# A minibinder for a LytTR-type domain

The target was an HTH LytTR-type domain-containing protein from a Bacteroidota bacterium.

Target sequence: MTPQPNYFGNLAPKFNNSLRSSNFSDSRNPMGGLKNYVVLKSFKEGAVVIPYDRIVRIEAAKSYSMFYFADGQRFFSSHNLSYHTKQLDNRFFQRIHKSHIINLTQVKEVLNDKVKKVILQDGSLIEVSRRKASGFLRMFRLLSASLA

Starting binder: DLEEIYDILYDIALEIWDRAQQLKNKNEGDAEERKRLKNILIIVLEGMDKLMEIVERRARRRR

Backbone model:
């Protein structure tokens, strides 16, 4: 019986090639000069380099986290959202709800009805908790201004 | 082998996650089932972590 392809394996080769072409002196690039990737622990490959633009959102799975990628693939992390909040660059990633971190570059629309919500590029609709709204809006405006 | 077992557990975890998400915002019975599925999901994920630890220990011993 032929083994089934592993979804996680498709991410590793592409991201490893991107890392090899990285320039550490690029820490002064227009996006703040830092590398725009995260390293995640993989069972098969040890470490996988994931560019920020591949990550749409991260959802709480109790003490674990689920990463949602732009290509529709998903990845279970052994770390909780608080860990990833500290790990990820807060200029691009914001924890807008107890159960969600989002990539600000993946925000499609900000809705302001009874409860503030965002629509992400993957079509997901994520509530912005009241406590997080002002911080989210500040960082979203800063990012939008830097990209203009 | 351990990699094959890990792959199977990963697929099971994804199926449990998807089922739990399908039950979101449904009736009260579905809410309780969703809770049970999330508890099972954590058990599976913890098992996957233990498999990773075993593989990492074996790799360190061989080096």
């Amino acid at each position: 019986m032929t083994p089934q392809p592993n979804y996680f394996g498709n991410l590793a080769p592409k991201f490893n090639n991107s890392l090899r072409s990285s320039n550490f002196s690029d820490s002064r690039n227009p996006m703040g000069g830092l590398k725009n990737y995260v390293v995640l622990k993989s069972f098969k490959e040890g470490a996988v380099v994931i560019p920020y633009d591949r990550i749409v959102r991260i959802e709480a799975a109790k003490s674990y986290s689920m990463f949602y990628f732009a290509d529709g693939q998903r990845f279970f992390s052994s770390h909780n959202l608080s860990y990833h909040t500290k790990q990820l660059d807060n200029r691009f990633f914001q924890r807008i709800h107890k159960s969600h971190i989002i990539n600000l570059t993946q925000v499609k629309e900000v809705l302001n009805d009874k409860v503030k919500k965002v629509i992400l590029q993957d079509g997901s609709l994520i509530e912005v908790s009241r406590r997080k709204a002002s911080g989210f809006l500040r960082m979203f405006r800063l990012l939008s201004a830097s990209l203009a | 082998d351990l990699e094959e077992i890990y792959d199977i557990l990963y697929d099971i975890a994804l199926e449990i996650w998807d089922r739990a998400q399908q039950l979101k915002n449904k009736n009260e019975g579905d809410a309780e089932e969703r809770k049970r599925l999330k508890n099972i999901l954590i058990i599976v994920l913890e098992g996957m972590d233990k498999l990773m630890e075993i593989v990492e220990r074996r790799a360190r011993r061989r080096r």

Every structure and binding effect here was a computational prediction; none was measured.

## The surface around the target's Phe76

We began with the binder edits L14V, L41V and E56D. Leu14, in helix 1, rested on the target's Arg74 and Phe76. In helix 2, Leu41 also lay against Phe76, and Glu56 formed a salt bridge with the target's Lys41. If these edits went ahead, the predictions said, the parent sequence would remain the better binder, so we set them aside. Both valines kept the leucines' partners, but Asp56 lost the bridge. The pose shifted, costing the binder's Glu3 its packing and Asp7 its bridge to the target's Lys44. Shorter side chains probably fitted less well, though no one edit could be blamed.

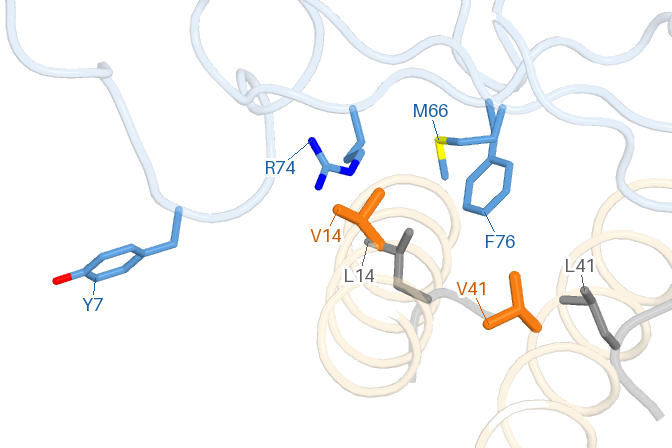
L14V and L41V near the target's Met66, Arg74 and Phe76, with old side chains gray, new ones orange and target residues blue. Dashes in these pictures mark polar contacts in a single prediction; some don't hold up in repeat predictions, and the text doesn't count them.

Next came M48R, at a helix 2 methionine with no lasting target contact. This variant had higher predicted affinity and became the parent sequence. Arg48 lay against the target's Phe76 and hydrogen-bonded to its backbone and to Ser78. Arginine probably suited the spot because its long stem can cover a ring while its tip donates hydrogen bonds.

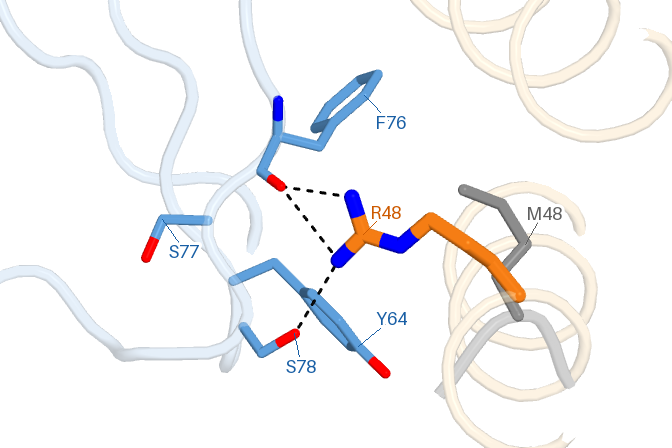
M48R beside the target's Tyr64, Phe76, Ser77 and Ser78.

## The flanks at the target's Lys62 and Phe43

N39D changed a helix 2 asparagine that hydrogen-bonded to the target's Lys62. The edit left predicted binding essentially as it was, and was not kept. Asp39 made a salt bridge with that lysine, while the binder's Tyr10 lost its hydrogen bond to the Phe76 backbone. Water competes well for exposed charges, which may explain why the bridge added nothing.

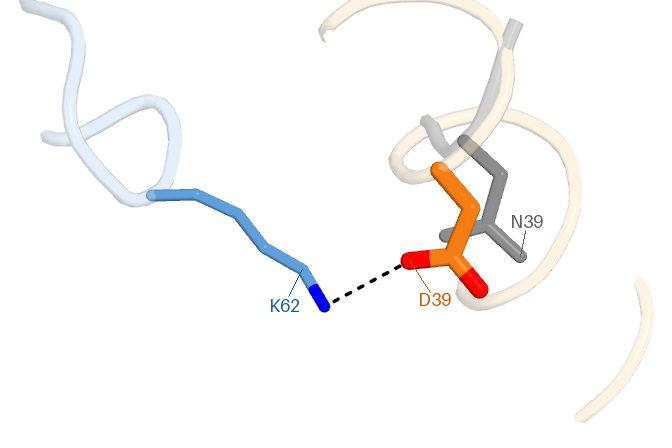
N39D beside the target's Lys62.

Further along helix 2, M52E replaced a methionine lying against the target's Lys41 and Phe43. Following this edit, the binder was expected to bind about as strongly as before, so methionine stayed. Glu52 still leaned on Phe43 but formed no bridge with Lys41, despite the opposite charge.

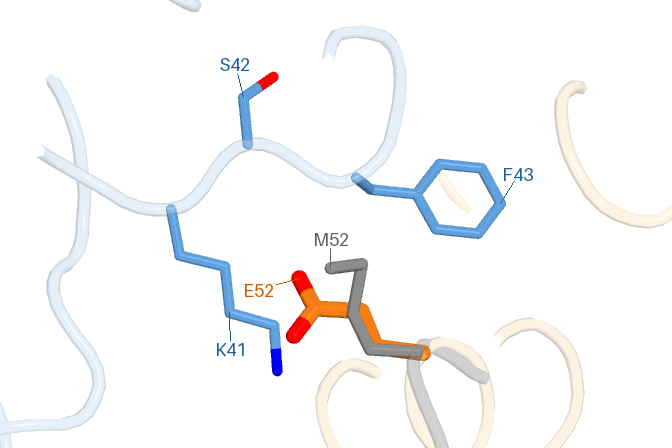
M52E with the target's Lys41, Ser42 and Phe43.

The next step combined D7K, N39D and M52Y. Asp7, in helix 1, paired with the target's Lys44, Asn39 bonded to Lys62, and Met52 met Lys41 and Phe43. With these edits in place, the parent sequence would be roughly matched in predicted binding, so it stood. Lys7 merely brushed the target's Asn6, and Asp39 again bridged to Lys62. Tyr52 spread across Lys41, Ser42 and Phe43 and hydrogen-bonded to the Gly46 backbone. Gains and losses may have cancelled, or all may have been minor.

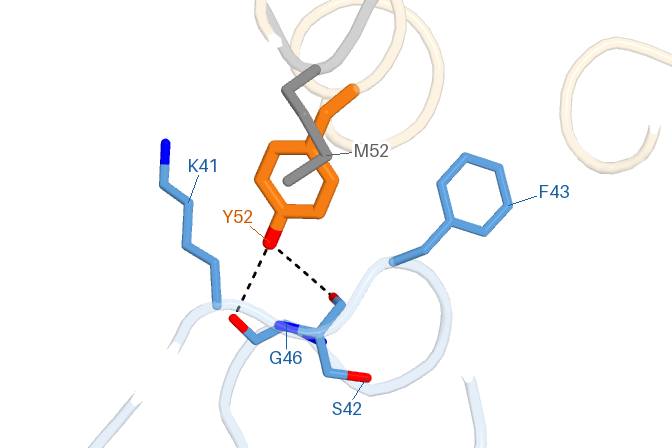
M52Y with the target's Lys41, Ser42, Phe43 and Gly46.

## Along the target's Tyr64

We then tried L2W, K38Q and D49H. The binder's Leu2 and Lys38 only grazed the target's Phe43 and Lys62, respectively. Asp49, in helix 2, sat against Tyr64 and hydrogen-bonded to it and to Ser78. Predicted affinity was far lower, and the variant was dropped. The binder took a different pose, with Trp2 making no steady contact and Gln38 and His49 just skimming the target's Val49 and Ser18. Losing an aspartate well suited to accepting bonds from hydroxyl groups was a plausible cause, though this step did not isolate it.

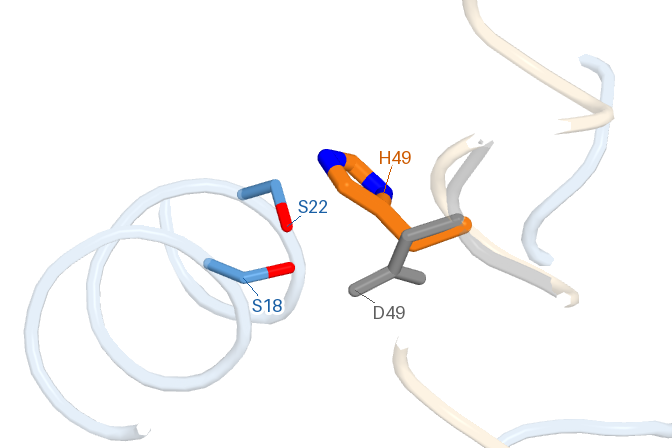
D49H in superposed models, with the target's Ser18 and Ser22.

E46Y altered a helix 2 glutamate whose backbone hydrogen-bonded to the target's Tyr64. It made no real difference to modelled binding and was not adopted. Tyr46 kept that bond, as one might expect of a main-chain contact. The binder's Asn39 and Leu45 lost their hydrogen bonds to Lys62 and Tyr64, apparently at little net cost.

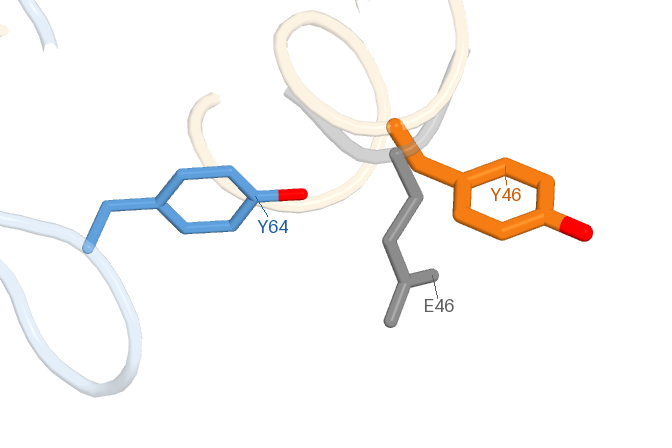
E46Y beside the target's Tyr64.

Then came Y10V, E46K and R58Q. Tyr10, in helix 1, lay on the target's Phe76 and hydrogen-bonded to the backbones of Arg74 and Phe76. Glu46 had its main-chain bond to Tyr64, and Arg58, in helix 2, had no regular partner. Following these edits, the binder was predicted to bind more strongly, and all three entered the parent sequence. Val10 only brushed the target's Asn6 and Tyr7, Lys46 retained the backbone bond, and Gln58 stayed free. Elsewhere, the binder's Lys24 gained a salt bridge to Glu59, and Lys38 settled against Lys62. The helices may have seated better, but the contacts did not clearly explain the gain or single out an edit.

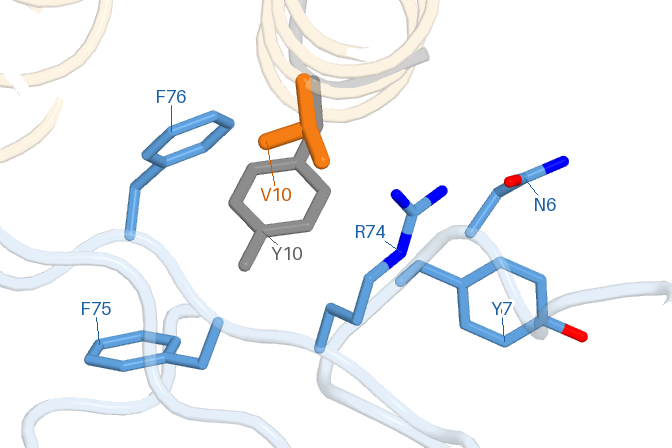
Y10V among the target's Asn6, Tyr7, Arg74, Phe75 and Phe76.

M52H revisited the binder's Met52, which now rested only on the target's Phe43. If this edit went ahead, the variant would about equal the parent sequence in computed binding, so we did not keep it. His52 reached both Lys41 and Phe43. Like glutamate, it preserved the Phe43 contact, suggesting that quite different side chains could serve here.

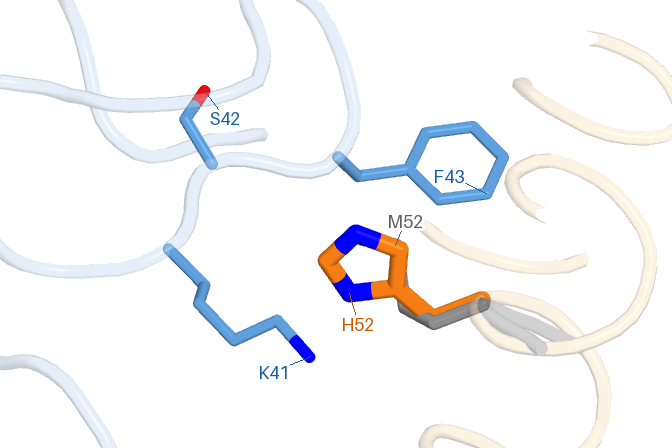
M52H with the target's Lys41, Ser42 and Phe43.

L45D changed a helix 2 leucine nestled against the target's Tyr64 and Phe76. Predicted affinity fell far below that of the parent sequence, and leucine stayed. Asp45 hydrogen-bonded to Ser63 and Tyr64 and still touched the tyrosine, but it left Phe76. The pose shifted, the binder's Glu3 let go of Lys44, and Trp17 lost its bond to Tyr68. Burying a carboxylate between aromatic rings means stripping away its water, a cost the new hydrogen bonds probably could not repay.

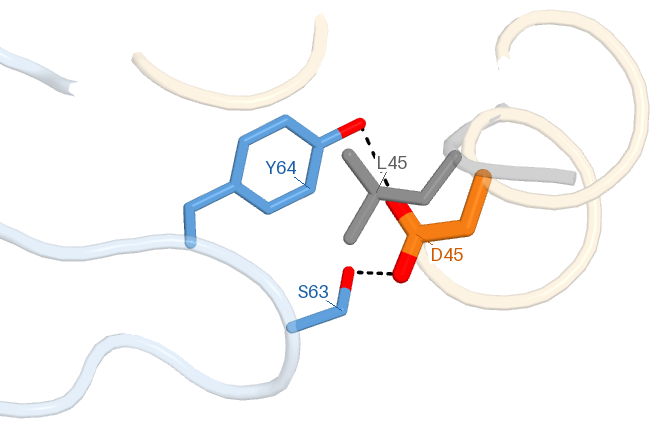
L45D in superposed models, with the target's Ser63 and Tyr64.

## Across both helices and their loop

With N39H we returned to the binder asparagine bonded to the target's Lys62. This edit left expected binding about the same and was not retained. His39 had no persistent contact. Since neither charging nor losing the link had mattered much, it was probably dispensable.

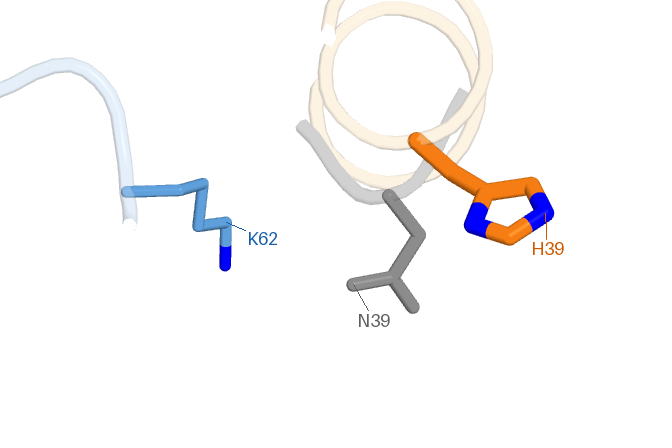
N39H with the target's Lys62.

Another step brought together L2F, L14A and R48H. The binder's Leu2 grazed the target's Phe43, Leu14 covered Arg74 and Phe76, and Arg48 engaged Phe76 and Ser78. After these edits, predicted binding was far weaker, and we discarded them. No reliable pose emerged, so there were no new contacts to read. Shortening side chains on both helices where they met Phe76 may have undermined the interface.

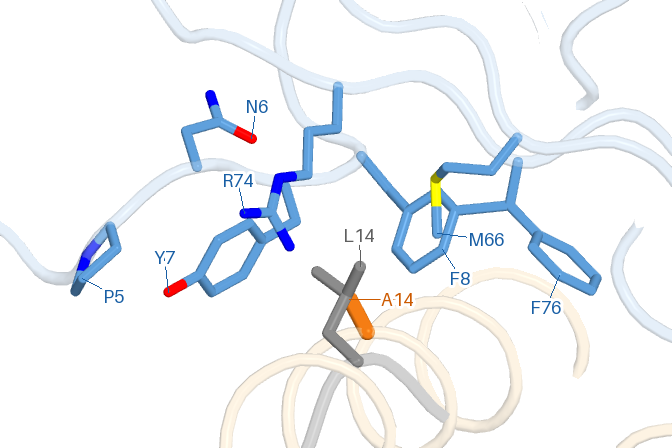
L14A with target residues including Tyr7, Met66, Arg74 and Phe76.

We next tried I12L, E28S and M52H. Ile12 in helix 1 and Glu28 in helix 2 had no stable target contacts, while Met52 lay on the target's Phe43. Were these edits made, the parent sequence would be about matched in predicted affinity, so it continued unchanged. Leu12 and Ser28 stayed out of the interface, and His52 again touched Lys41 and Phe43, much as it had alone.

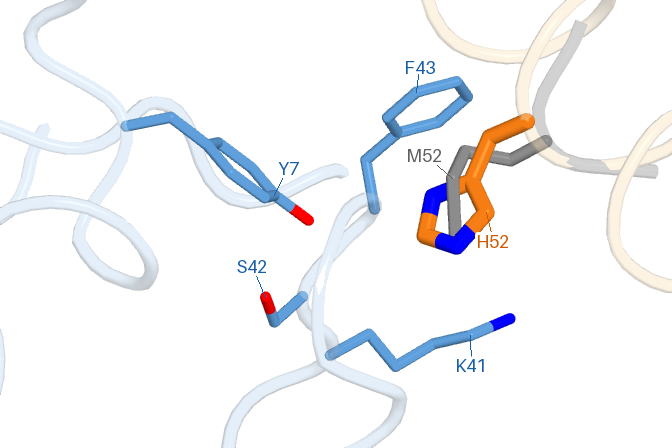
M52H with the target's Tyr7, Lys41, Ser42 and Phe43.

N25R and K26S, at binder loop positions without steady contacts, were then combined with M52H at the methionine on the target's Phe43. Computed affinity was similar, and none was carried forward. His52 met Lys41 and Phe43, and the binder's Asp7 regained a bridge to Lys44. Arg25 and Ser26 found no partners, which probably explained the loop's tolerance.

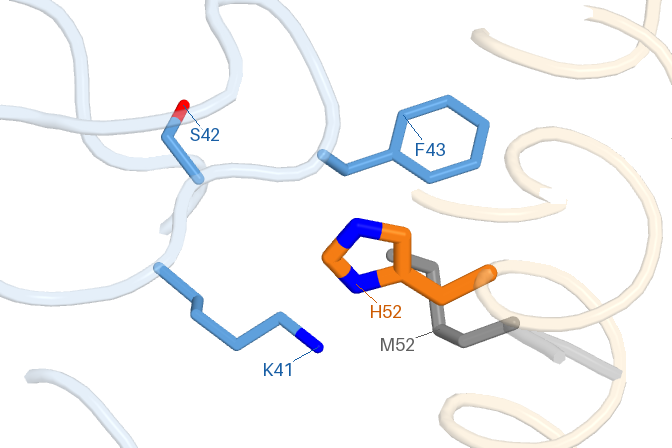
M52H beside the target's Lys41, Ser42 and Phe43.

Then we combined L2F, E3N and D49Y. At the start of helix 1, Leu2 brushed the target's Phe43, while Glu3 lay against Phe43 and Lys44 and paired with the lysine's charge. Asp49 held Tyr64 and Ser78. These edits greatly weakened modelled binding and were rejected. Phe2 and Tyr49 had no lasting contacts, and Asn3 hardly reached its former partners. The binder's Asp7 bridged to Lys44, but Lys24, Lys38 and Lys46 lost their contacts. A ring in place of Asp49 had again accompanied a large decline, although losing Glu3 could also have contributed.

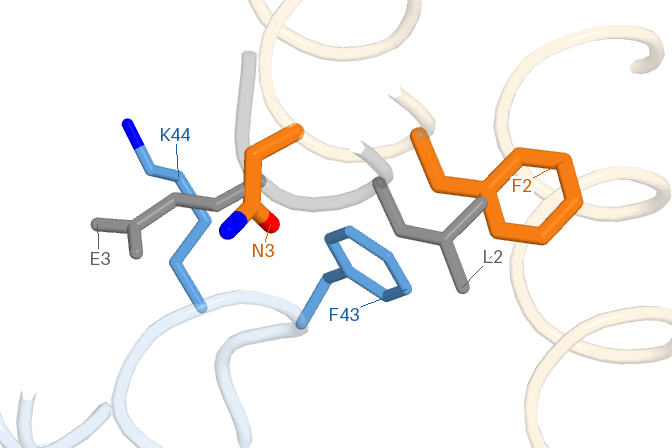
E3N and L2F near the target's Phe43 and Lys44.

## The patch by the target's Met66 and the binder's outer surface

L14I, W17E and L41I came next. The binder's Leu14 touched the target's Arg74, and both leucines touched Phe76. Trp17, in helix 1, stretched over Glu59, Ala61, Met66 and Phe76 and hydrogen-bonded to Tyr68. Following these edits, the binder was expected to bind far more weakly, so the parent sequence stood. The isoleucines kept the leucines' partners. Glu17 still met Met66 and Phe76, but lost the Tyr68 bond and put a negative charge near Glu59, whose bridge to the binder's Lys24 disappeared. Repulsion and reduced hydrophobic cover were likely causes, though the isoleucines could have shared the blame.

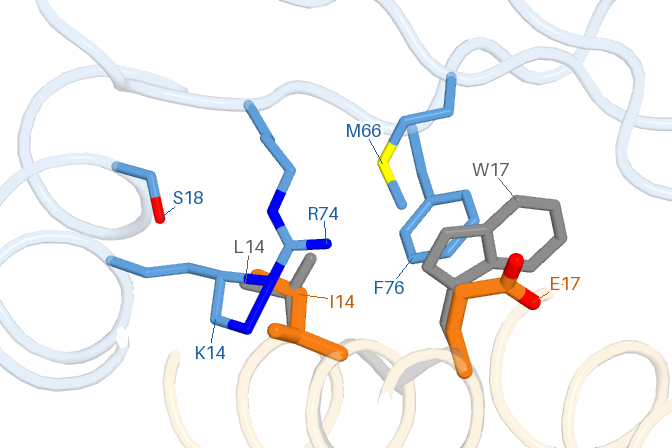
W17E and L14I in superposed models, with target residues including Met66, Arg74 and Phe76.

I40M changed a helix 2 isoleucine with no regular target contact. If it went ahead, predicted binding would be comparable, so isoleucine remained. Met40 found no partner either. The pose shifted, bringing the binder's Glu3 into a bridge with the target's Arg20 and Asp7 against Asn17, for reasons the contacts did not reveal.

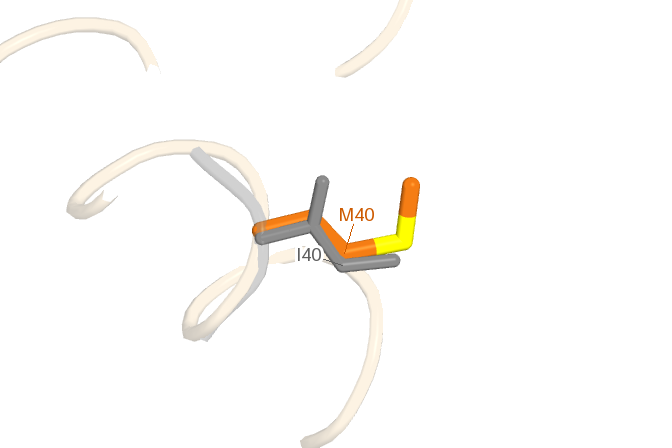
I40M in superposed models, with no target residue near enough to draw.

We also tried Y6E, W17F and L45Y. Tyr6, in helix 1, rested on the target's Phe43, Trp17 covered the Met66 patch and bonded to Tyr68, and Leu45 lay against Tyr64 and Phe76. Predicted affinity was far lower, and the edits were abandoned. The variant had no dependable pose. Phenylalanine lacks tryptophan's hydrogen-bond donor, tyrosine might have crowded position 45, and glutamate offers less hydrophobic surface, but these possibilities could not be separated.

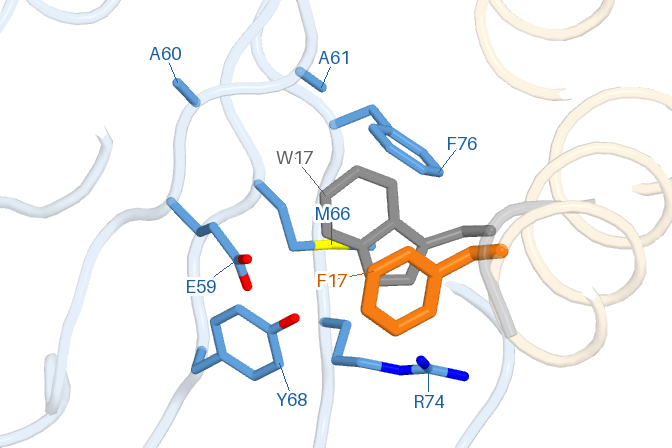
W17F in superposed models, with target residues including Glu59, Met66, Tyr68 and Phe76.

R62N replaced an arginine at the end of helix 2 that made no steady target contact. The edit left computed binding about where it was, and we did not keep it. Asn62 likewise stayed clear of the target. The pose shifted and the binder's Glu3 paired with the target's Arg20, with no evident benefit.

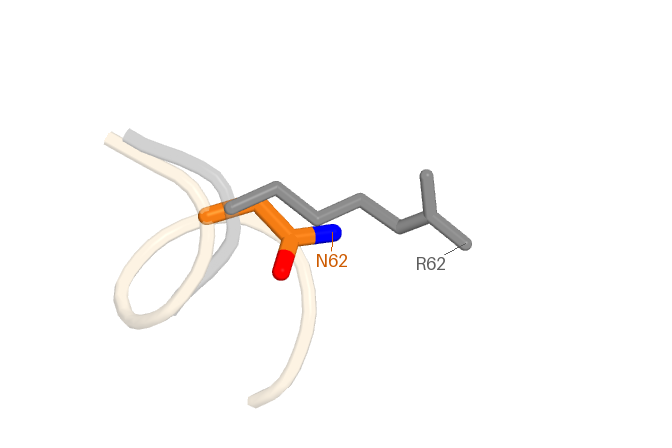
R62N in superposed models, with no target residue close enough to show.

## What this target wants from a binder

The best design overall carried M48R together with Y10V, E46K and R58Q. Its predicted binding was far better than that of the starting binder, and its interface was modelled with confidence.

Final binder: DLEEIYDILVDIALEIWDRAQQLKNKNEGDAEERKRLKNILIIVLKGRDKLMEIVERQARRRR

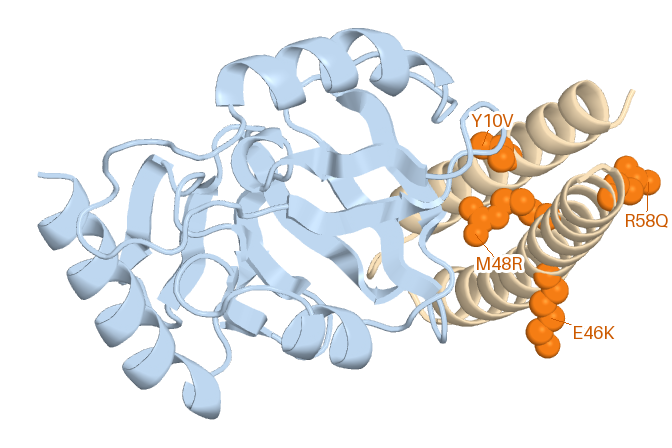
The whole final complex, with the target pale blue, the binder pale orange and side chains that differ from the start as orange spheres.

The predictions favored hydrophobic cover over the target's Phe76 and Tyr64, supplied by the binder's Ala13, Leu14, Trp17, Leu41, Ile42 and Leu45. They also favored well-placed polar groups beside that cover: Arg48 bonding to the Phe76 backbone and Ser78, Asp49 to Tyr64 and Ser78, and Trp17 to Tyr68. Single edits supported arginine at 48 and leucine at 45; the case for Leu14, Trp17 and Asp49 rested on combined edits.

Around the rim, the best model paired the binder's Glu3, Asp18, Lys24 and Glu56 with the target's Lys44, Arg74, Glu59 and Lys41, respectively, while Tyr6, Met52 and Val55 covered Phe43. Binder positions 39, 46 and 52 tolerated varied side chains, and valine could serve at 10, at least alongside its companion edits.

The predictions argued most clearly against an acid at binder position 45. More tentatively, they disfavored an acid at 17, a ring at 49, and shorter side chains at 14, 41 and 48. An added salt bridge or hydrogen bond did not guarantee better predicted binding; the one single edit that helped combined hydrogen bonding with packing against the target's Phe76.